# A nanobody against a YhbY family RNA-binding protein

The starting design is a nanobody (VHH) that sits against helices and adjoining loops of a YhbY family RNA-binding protein from *Lacticaseibacillus rhamnosus*. All structures and binding effects described here are computed, not measured.

Target sequence: MLTGKQKRYLRSLAMTTKPLIQVGKNGLGDAFVAGVKDAIETRELVKISLLPTADDTPQEVADTLQAAIAGLEVAQIIGRTVIVYKQAEKSEHRRISLEVNAR

Starting nanobody: QVQLVESGGGLVQAGGSLRLSCAASGFTFSINPMHWYRQAPGKEREWVAAIESSGSVTHYADSVKGRFTISRDNAKNTVYLQMNSLKPEDTAVYYCNVDVLMSSGDWEDYWGQGTQVTVSS

This is the structural model for those sequences.
Amino acid sequence: MLTGKQKRYLRSLAMTTKPLIQVGKNGLGDAFVAGVKDAIETRELVKISLLPTADDTPQEVADTLQAAIAGLEVAQIIGRTVIVYKQAEKSEHRRISLEVNAR
Amino acid sequence: QVQLVESGGGLVQAGGSLRLSCAASGFTFSINPMHWYRQAPGKEREWVAAIESSGSVTHYADSVKGRFTISRDNAKNTVYLQMNSLKPEDTAVYYCNVDVLMSSGDWEDYWGQGTQVTVSS
Repeated sequence: MLTGKQKRYLRSLAMTTKPLIQVGKNGLGDAFVAGVKDAIETRELVKISLLPTADDTPQEVADTLQAAIAGLEVAQIIGRTVIVYKQAEKSEHRRISLEVNAR
Repeated sequence: QVQLVESGGGLVQAGGSLRLSCAASGFTFSINPMHWYRQAPGKEREWVAAIESSGSVTHYADSVKGRFTISRDNAKNTVYLQMNSLKPEDTAVYYCNVDVLMSSGDWEDYWGQGTQVTVSS
């Protein structure tokens, strides 16, 4: 579980980071979840934006990903954007998690 | 512009020691974690070690644990790799690496040109 200090760090990165994944009218199917799994293993912090055409809510996106991806945590929900964090399984992919773990 | 320059490589006998340095410029060094990788001839580049921005958290590949120590000096914008108990299997070009969040919002991955380490038996 992320502490307030850890969330603050992640939110500071999220301010500048481009959205990597967009949710449209196709929703939160297996392809979406698989895409987040792949991205978060190498990036550790993923910014997800909901397009105007999306029927899902940011909270539904967060809930779906937390249920589907073990160890995934929600750093922030703001507007139509969900920021998620997960420490990479492979040590060689651990970049942001090094900073998080030191806080 | 981001620049990473490795130095300190050379020829050493098995059991010996070397200390590598990587001088960094063109980005805010003190807020970024740093990494060492190596590549032996004919092999894929492999990760060796990582260090958190303040120096308080480190990680190592299993093959180098207990023999190598990563450290940093934020006042000199330099990351180090102290290599002890060197083995012929450690022979490789060693690279330092950083992943930087640019003002554009993109993450950019930077590598130095490398420094050759050769361990003779």

Numbering is sequential along each chain and follows no antibody scheme. The nanobody's His35 rests against target Arg95, to which its Tyr37 and Asn97 form hydrogen bonds. Its Pro33, Glu52 and Ser53 gather around target Glu99, while its Trp47 covers target Ser91 and Glu92. The CDR3 loop also reaches target Leu13, Thr16, Lys18 and Ile96.

Each candidate is made from and compared with the incumbent, the best design so far.

## The contacts at target Glu99 and Lys18

The first candidate, P33A with G105N, is predicted to bind far more weakly than the starting design. Binder Pro33 originally lies against target Glu99, and binder Gly105 shares a backbone hydrogen bond with target Lys18. The mutant cannot be placed reliably on the target, and either mutation could be responsible.

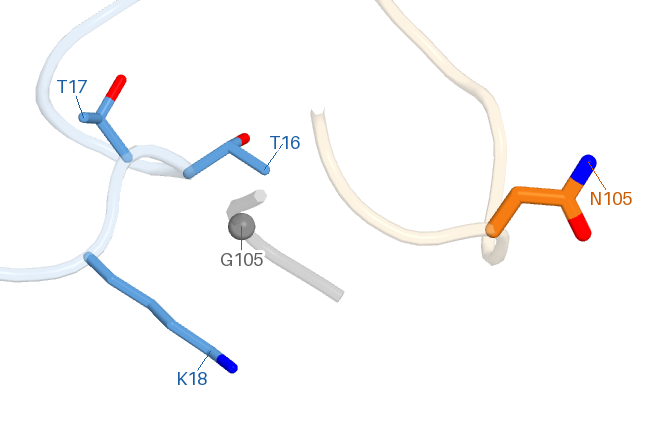
G105N is overlaid on the incumbent's pose, with the old residue gray, the new one orange, and target Thr16, Thr17 and Lys18 blue. Each close-up shows one of several predicted models, with close polar atoms joined by dashes; the discussion ignores those that don't recur across predictions.

Pairing S103I with G105T is expected to reduce affinity sharply. Binder Ser103 only grazes target Thr16, and no dependable arrangement emerges after mutation. Two β-branched residues may restrict the loop's shape, although their effects cannot be separated.

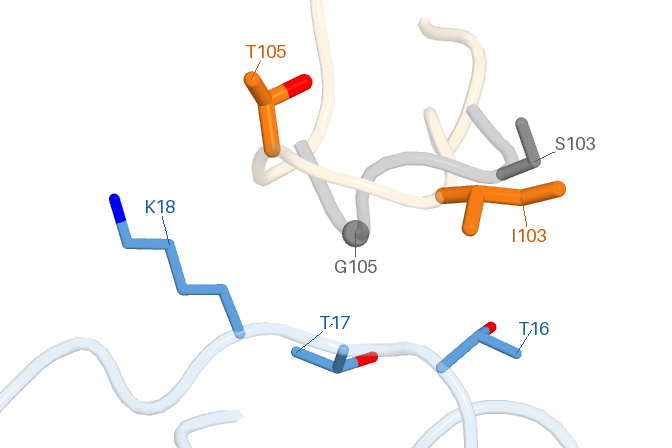
G105T and S103I appear beside target Thr16, Thr17 and Lys18.

With P33H alone, the modelled interaction gets much weaker. Proline's contact with target Glu99 gives way to an uncertain binding geometry. Its compact ring restrains the backbone, so histidine may both loosen CDR1 and crowd the target helix.

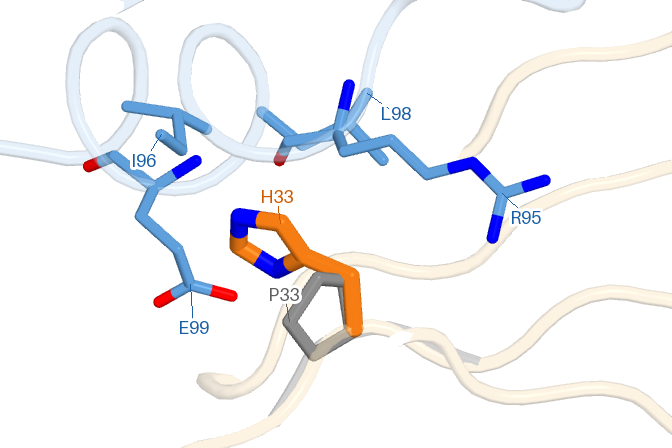
P33H is superimposed on the incumbent's pose near target Arg95, Ile96, Leu98 and Glu99.

The E52M and G105M candidate is expected to be a far weaker binder. Binder Glu52 touches target Leu98, Glu99 and Ala102, bringing two negative charges close together. Methionine removes that pairing, yet no convincing complex forms. Losing the glycine could mask any benefit.

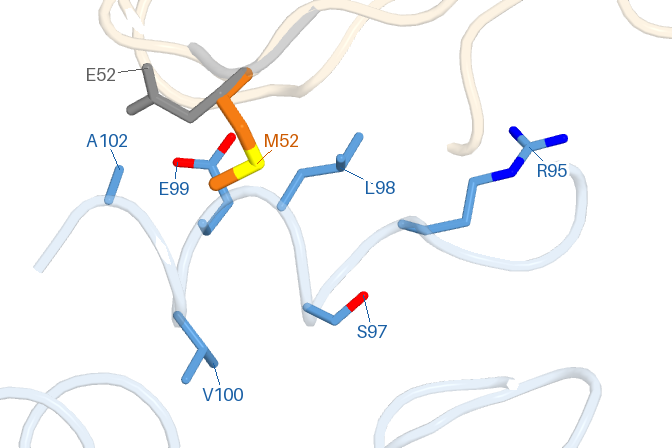
E52M is laid onto the incumbent's pose, with target residues including Leu98, Glu99 and Ala102.

## Around target Arg95

Together, H35Q and N97W are predicted to diminish binding greatly. Both original residues engage target Arg95, histidine through packing and asparagine through a hydrogen bond. With both replaced, the nanobody has no well-defined position.

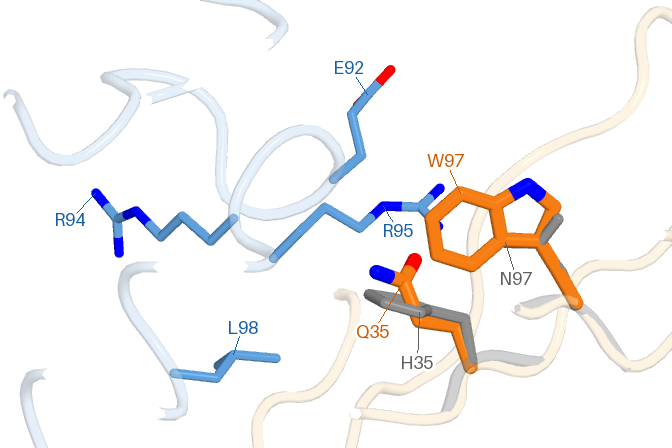
H35Q and N97W are overlaid on the incumbent's pose near target Glu92, Arg94, Arg95 and Leu98.

N97R by itself is expected to reduce affinity severely. A small, neutral hydrogen-bond partner of target Arg95 becomes long and positively charged. Repulsion or crowding is plausible, though there is no trustworthy complex to inspect.

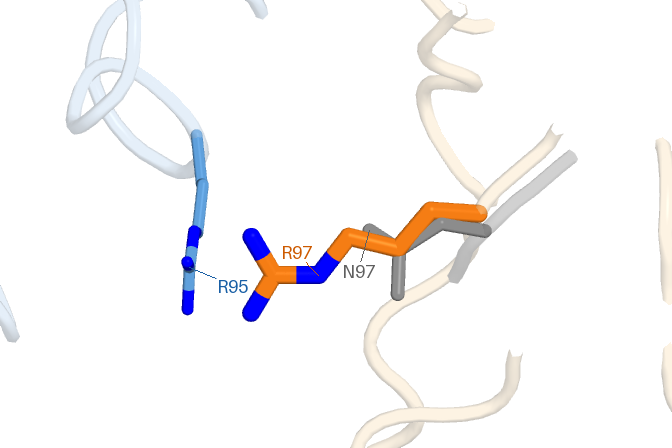
N97R is shown with target Arg95.

H35Q alone is also predicted to bind much more weakly, and its placement is unresolved. Glutamine remains polar but lacks the flat ring that lies against target Arg95, suggesting that shape matters here.

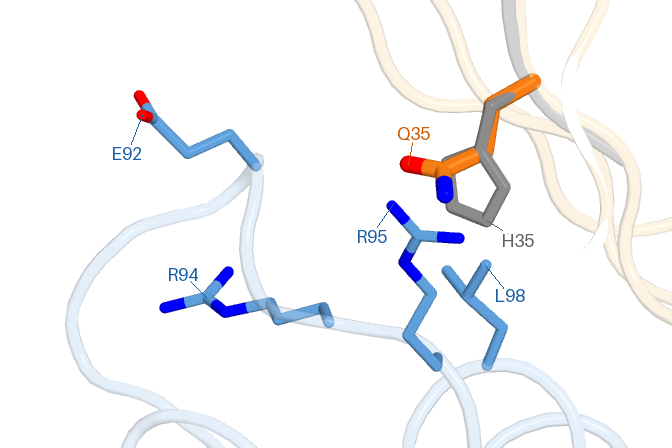
H35Q is superimposed on the incumbent's pose beside target Glu92, Arg94, Arg95 and Leu98.

## Across the target's Lys18 loop and Glu99 helix

D106V leaves predicted binding about the same. Binder Asp106 forms a salt bridge with target Lys18, which valine merely brushes, and binder Leu101 loses contact with target Thr16. New contacts may compensate: binder Pro33 meets target Arg95, and binder Asp99 forms a salt bridge with target Arg43. The mutation is not kept.

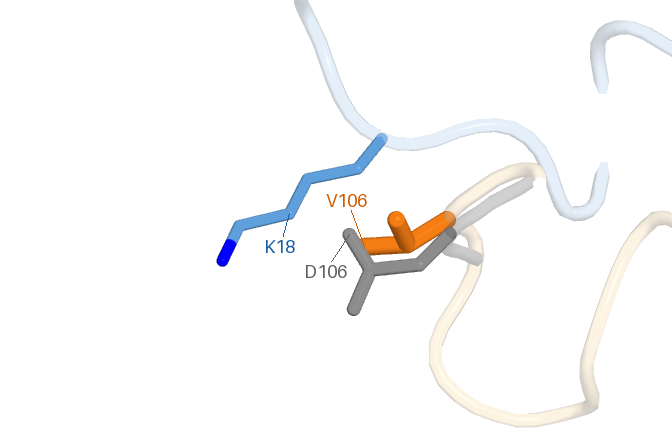
D106V is shown with target Lys18.

With E52S and S53Q, the modelled interaction gets far weaker. Binder Glu52 originally rests against target Glu99, while binder Ser53 hydrogen-bonds to it through both backbone and side chain. The pair alters both partners and yields no reliable geometry, so the cause remains open.

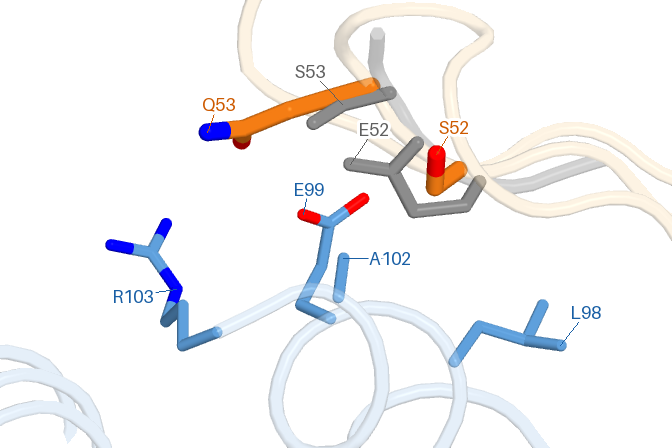
E52S and S53Q appear with target Leu98, Glu99, Ala102 and Arg103.

P33I is predicted to diminish binding steeply, with no credible arrangement replacing proline's fit against target Glu99. As with histidine, extra bulk or lost backbone restraint may be responsible. Hydrophobicity alone appears insufficient.

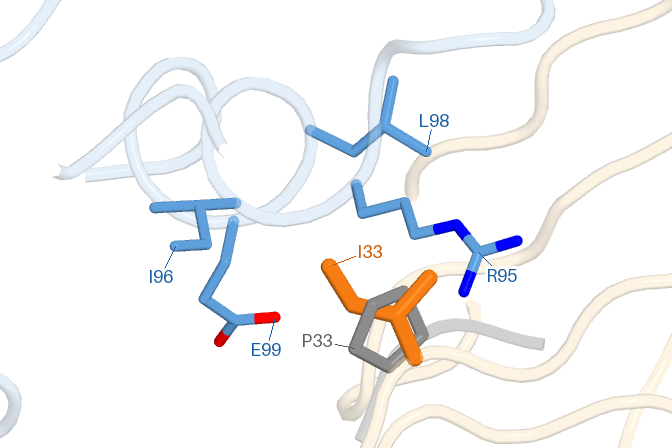
P33I is shown among target Arg95, Ile96, Leu98 and Glu99.

The E52K and D106Q candidate is expected to be a much weaker binder. Lysine could in principle attract target Glu99, whereas glutamine gives up the salt bridge to target Lys18. The complex is too uncertain to show whether a new charge pair forms.

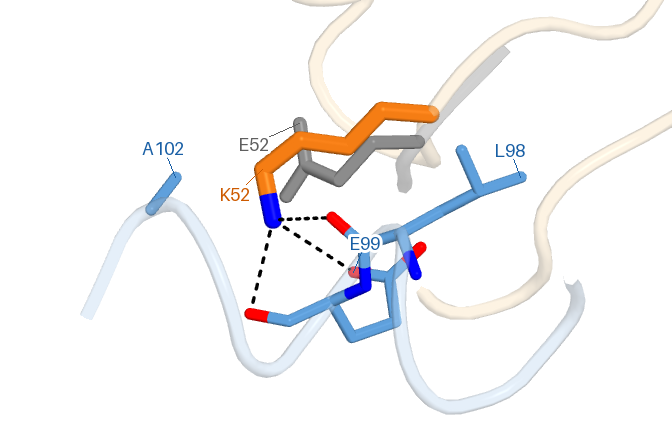
E52K appears beside target Leu98, Glu99 and Ala102.

Combining P33I with E52L is expected to reduce affinity greatly. Two neighbours of target Glu99 change, and the nanobody finds no settled position. P33I alone already carries a large penalty, so this says little about leucine.

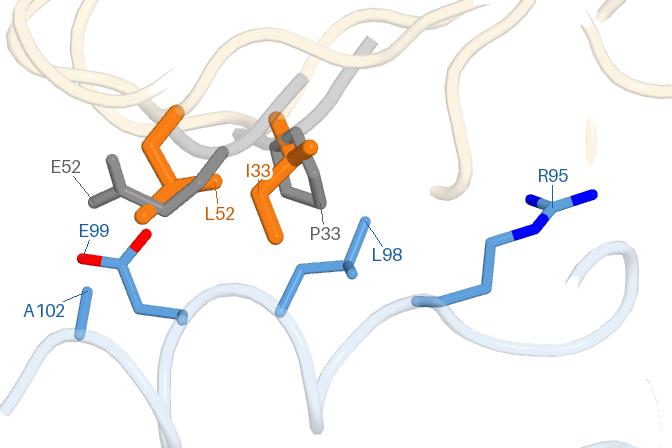
E52L and P33I are shown with target Arg95, Leu98, Glu99 and Ala102.

With I31L and N32R, predicted affinity is essentially unchanged. Both positions only skim target Glu99 before and after, and the arginine also brushes target Tyr9. Binder Pro33 and Tyr37 gain contacts without a net benefit, and the starting design remains the incumbent.

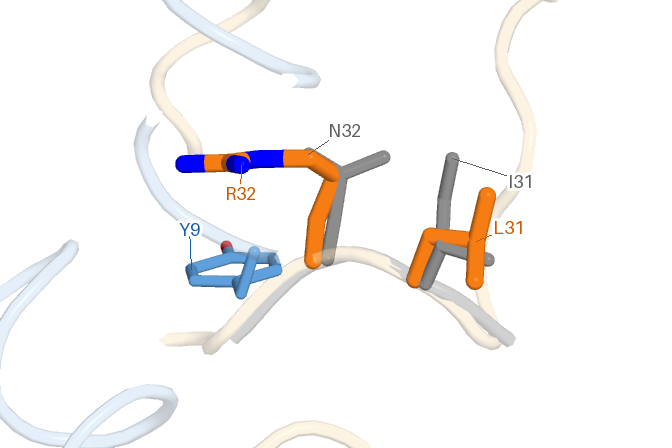
N32R and I31L appear with target Tyr9.

## CDR3 and the edge of CDR2

G105Q with D106E is predicted to bind far more weakly. The backbone hydrogen bond and salt bridge to target Lys18 both survive, and the glutamine adds contact with target Thr16. However, binder residue 106 no longer packs against that lysine, and binder Leu101 loses target Leu13. These modest shifts do not readily explain so large a loss.

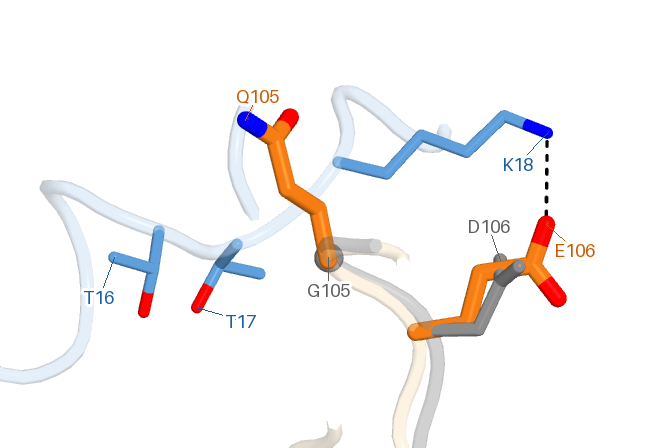
G105Q and D106E are shown beside target Thr16, Thr17 and Lys18.

D99F is expected to enhance affinity. Binder Asp99 scarcely reaches target Arg95, whereas phenylalanine lies against it. An aromatic ring suits arginine's flat, charged group, which may outweigh the hydrogen bonds to this arginine lost by binder Tyr37 and Asn97. The tyrosine now bonds to the backbone of target Glu92, binder Trp107 bonds to target Thr17, and binder Pro33 reaches target Leu98, although binder Leu101 loses its packing with target Thr16. This candidate becomes the incumbent.

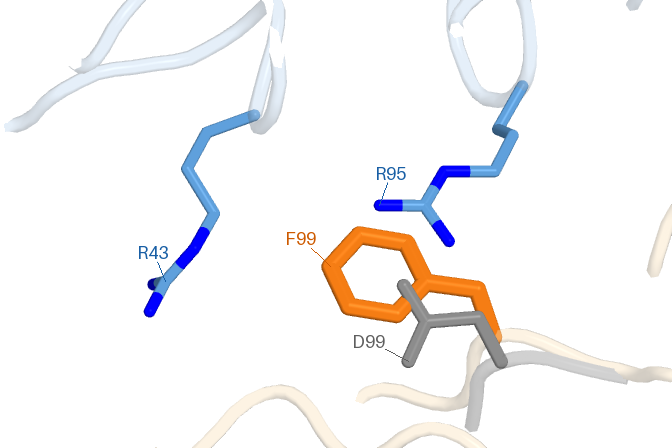
D99F is shown with target Arg43 and Arg95.

Adding V57S and D106Y is predicted to boost binding. Serine gives up valine's contact with target Ala102, while tyrosine keeps the packing against target Lys18 without the salt bridge. Binder Glu52 also stops packing against target Leu98 and Glu99. The ring may suit lysine's long side chain, or repulsion between the glutamates may ease, but neither mutation is isolated. Both are carried forward.

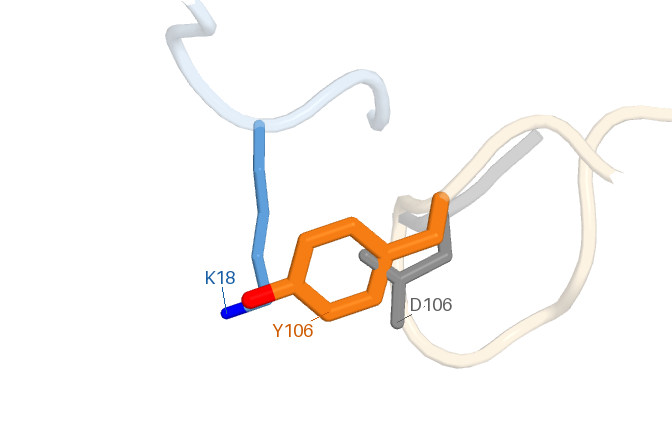
D106Y is shown with target Lys18.

When S53A and L101N are added, the modelled interaction gets stronger. Alanine loses serine's side-chain hydrogen bond to target Glu99 but keeps the backbone one. Binder Leu101, which in the incumbent touches target Leu13 and Thr17, becomes an asparagine that hydrogen-bonds to both backbone and side chain of target Thr16. The backbones of binder Ser104 and Trp107 gain bonds to target Lys18 and Arg43, respectively, and binder Glu52 again touches target Glu99. The added hydrogen bonds may anchor CDR3, though the gain belongs to the pair, and both mutations are kept.

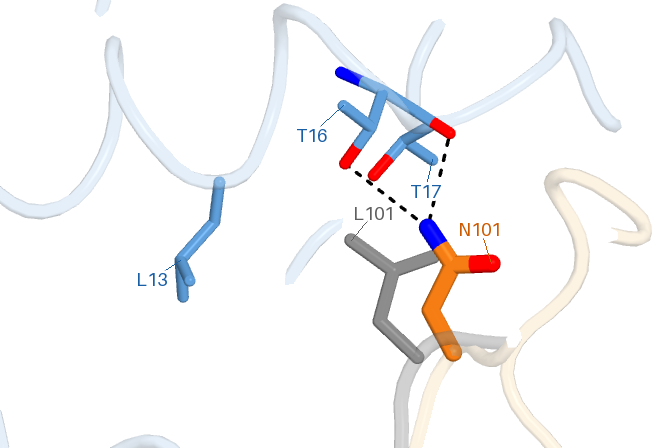
L101N appears beside target Leu13, Thr16 and Thr17.

## The whole interface

The best design carries S53A, V57S, D99F, L101N and D106Y, and is predicted to bind far more tightly than the starting nanobody.

Final sequence: QVQLVESGGGLVQAGGSLRLSCAASGFTFSINPMHWYRQAPGKEREWVAAIEASGSSTHYADSVKGRFTISRDNAKNTVYLQMNSLKPEDTAVYYCNVFVNMSSGYWEDYWGQGTQVTVSS

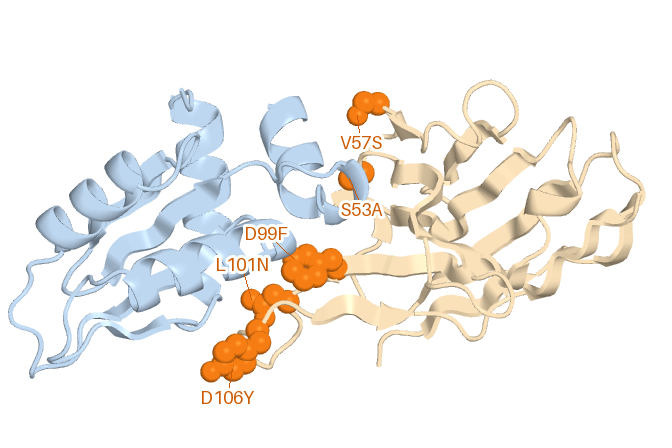
The final complex shows the target in pale blue and the binder in pale orange, with mutated side chains as orange spheres.

The predictions favor a binder that surrounds target Arg95 with rings, supplied by its Pro33, His35 and Phe99, while its Asp109 adds a salt bridge. Nearby, the binder's aromatic Tyr37 and Trp47 hold target Glu92, its His59 meets target Leu98, and its small residue 53 offers a backbone hydrogen bond to target Glu99.

Along target Thr16 to Lys18, the favored design uses hydrogen bonds from binder Asn101, Trp107 and the backbone of Ser104 and Gly105. Binder Tyr106 supplies packing, and a salt bridge there appears dispensable.

The predictions argue against bulkier residues at binder position 33, glutamine at 35 and arginine at 97. They also favor retaining binder Glu52 and Gly105, with less certainty: every candidate that changes either is predicted to bind much more weakly, but neither is ever changed alone.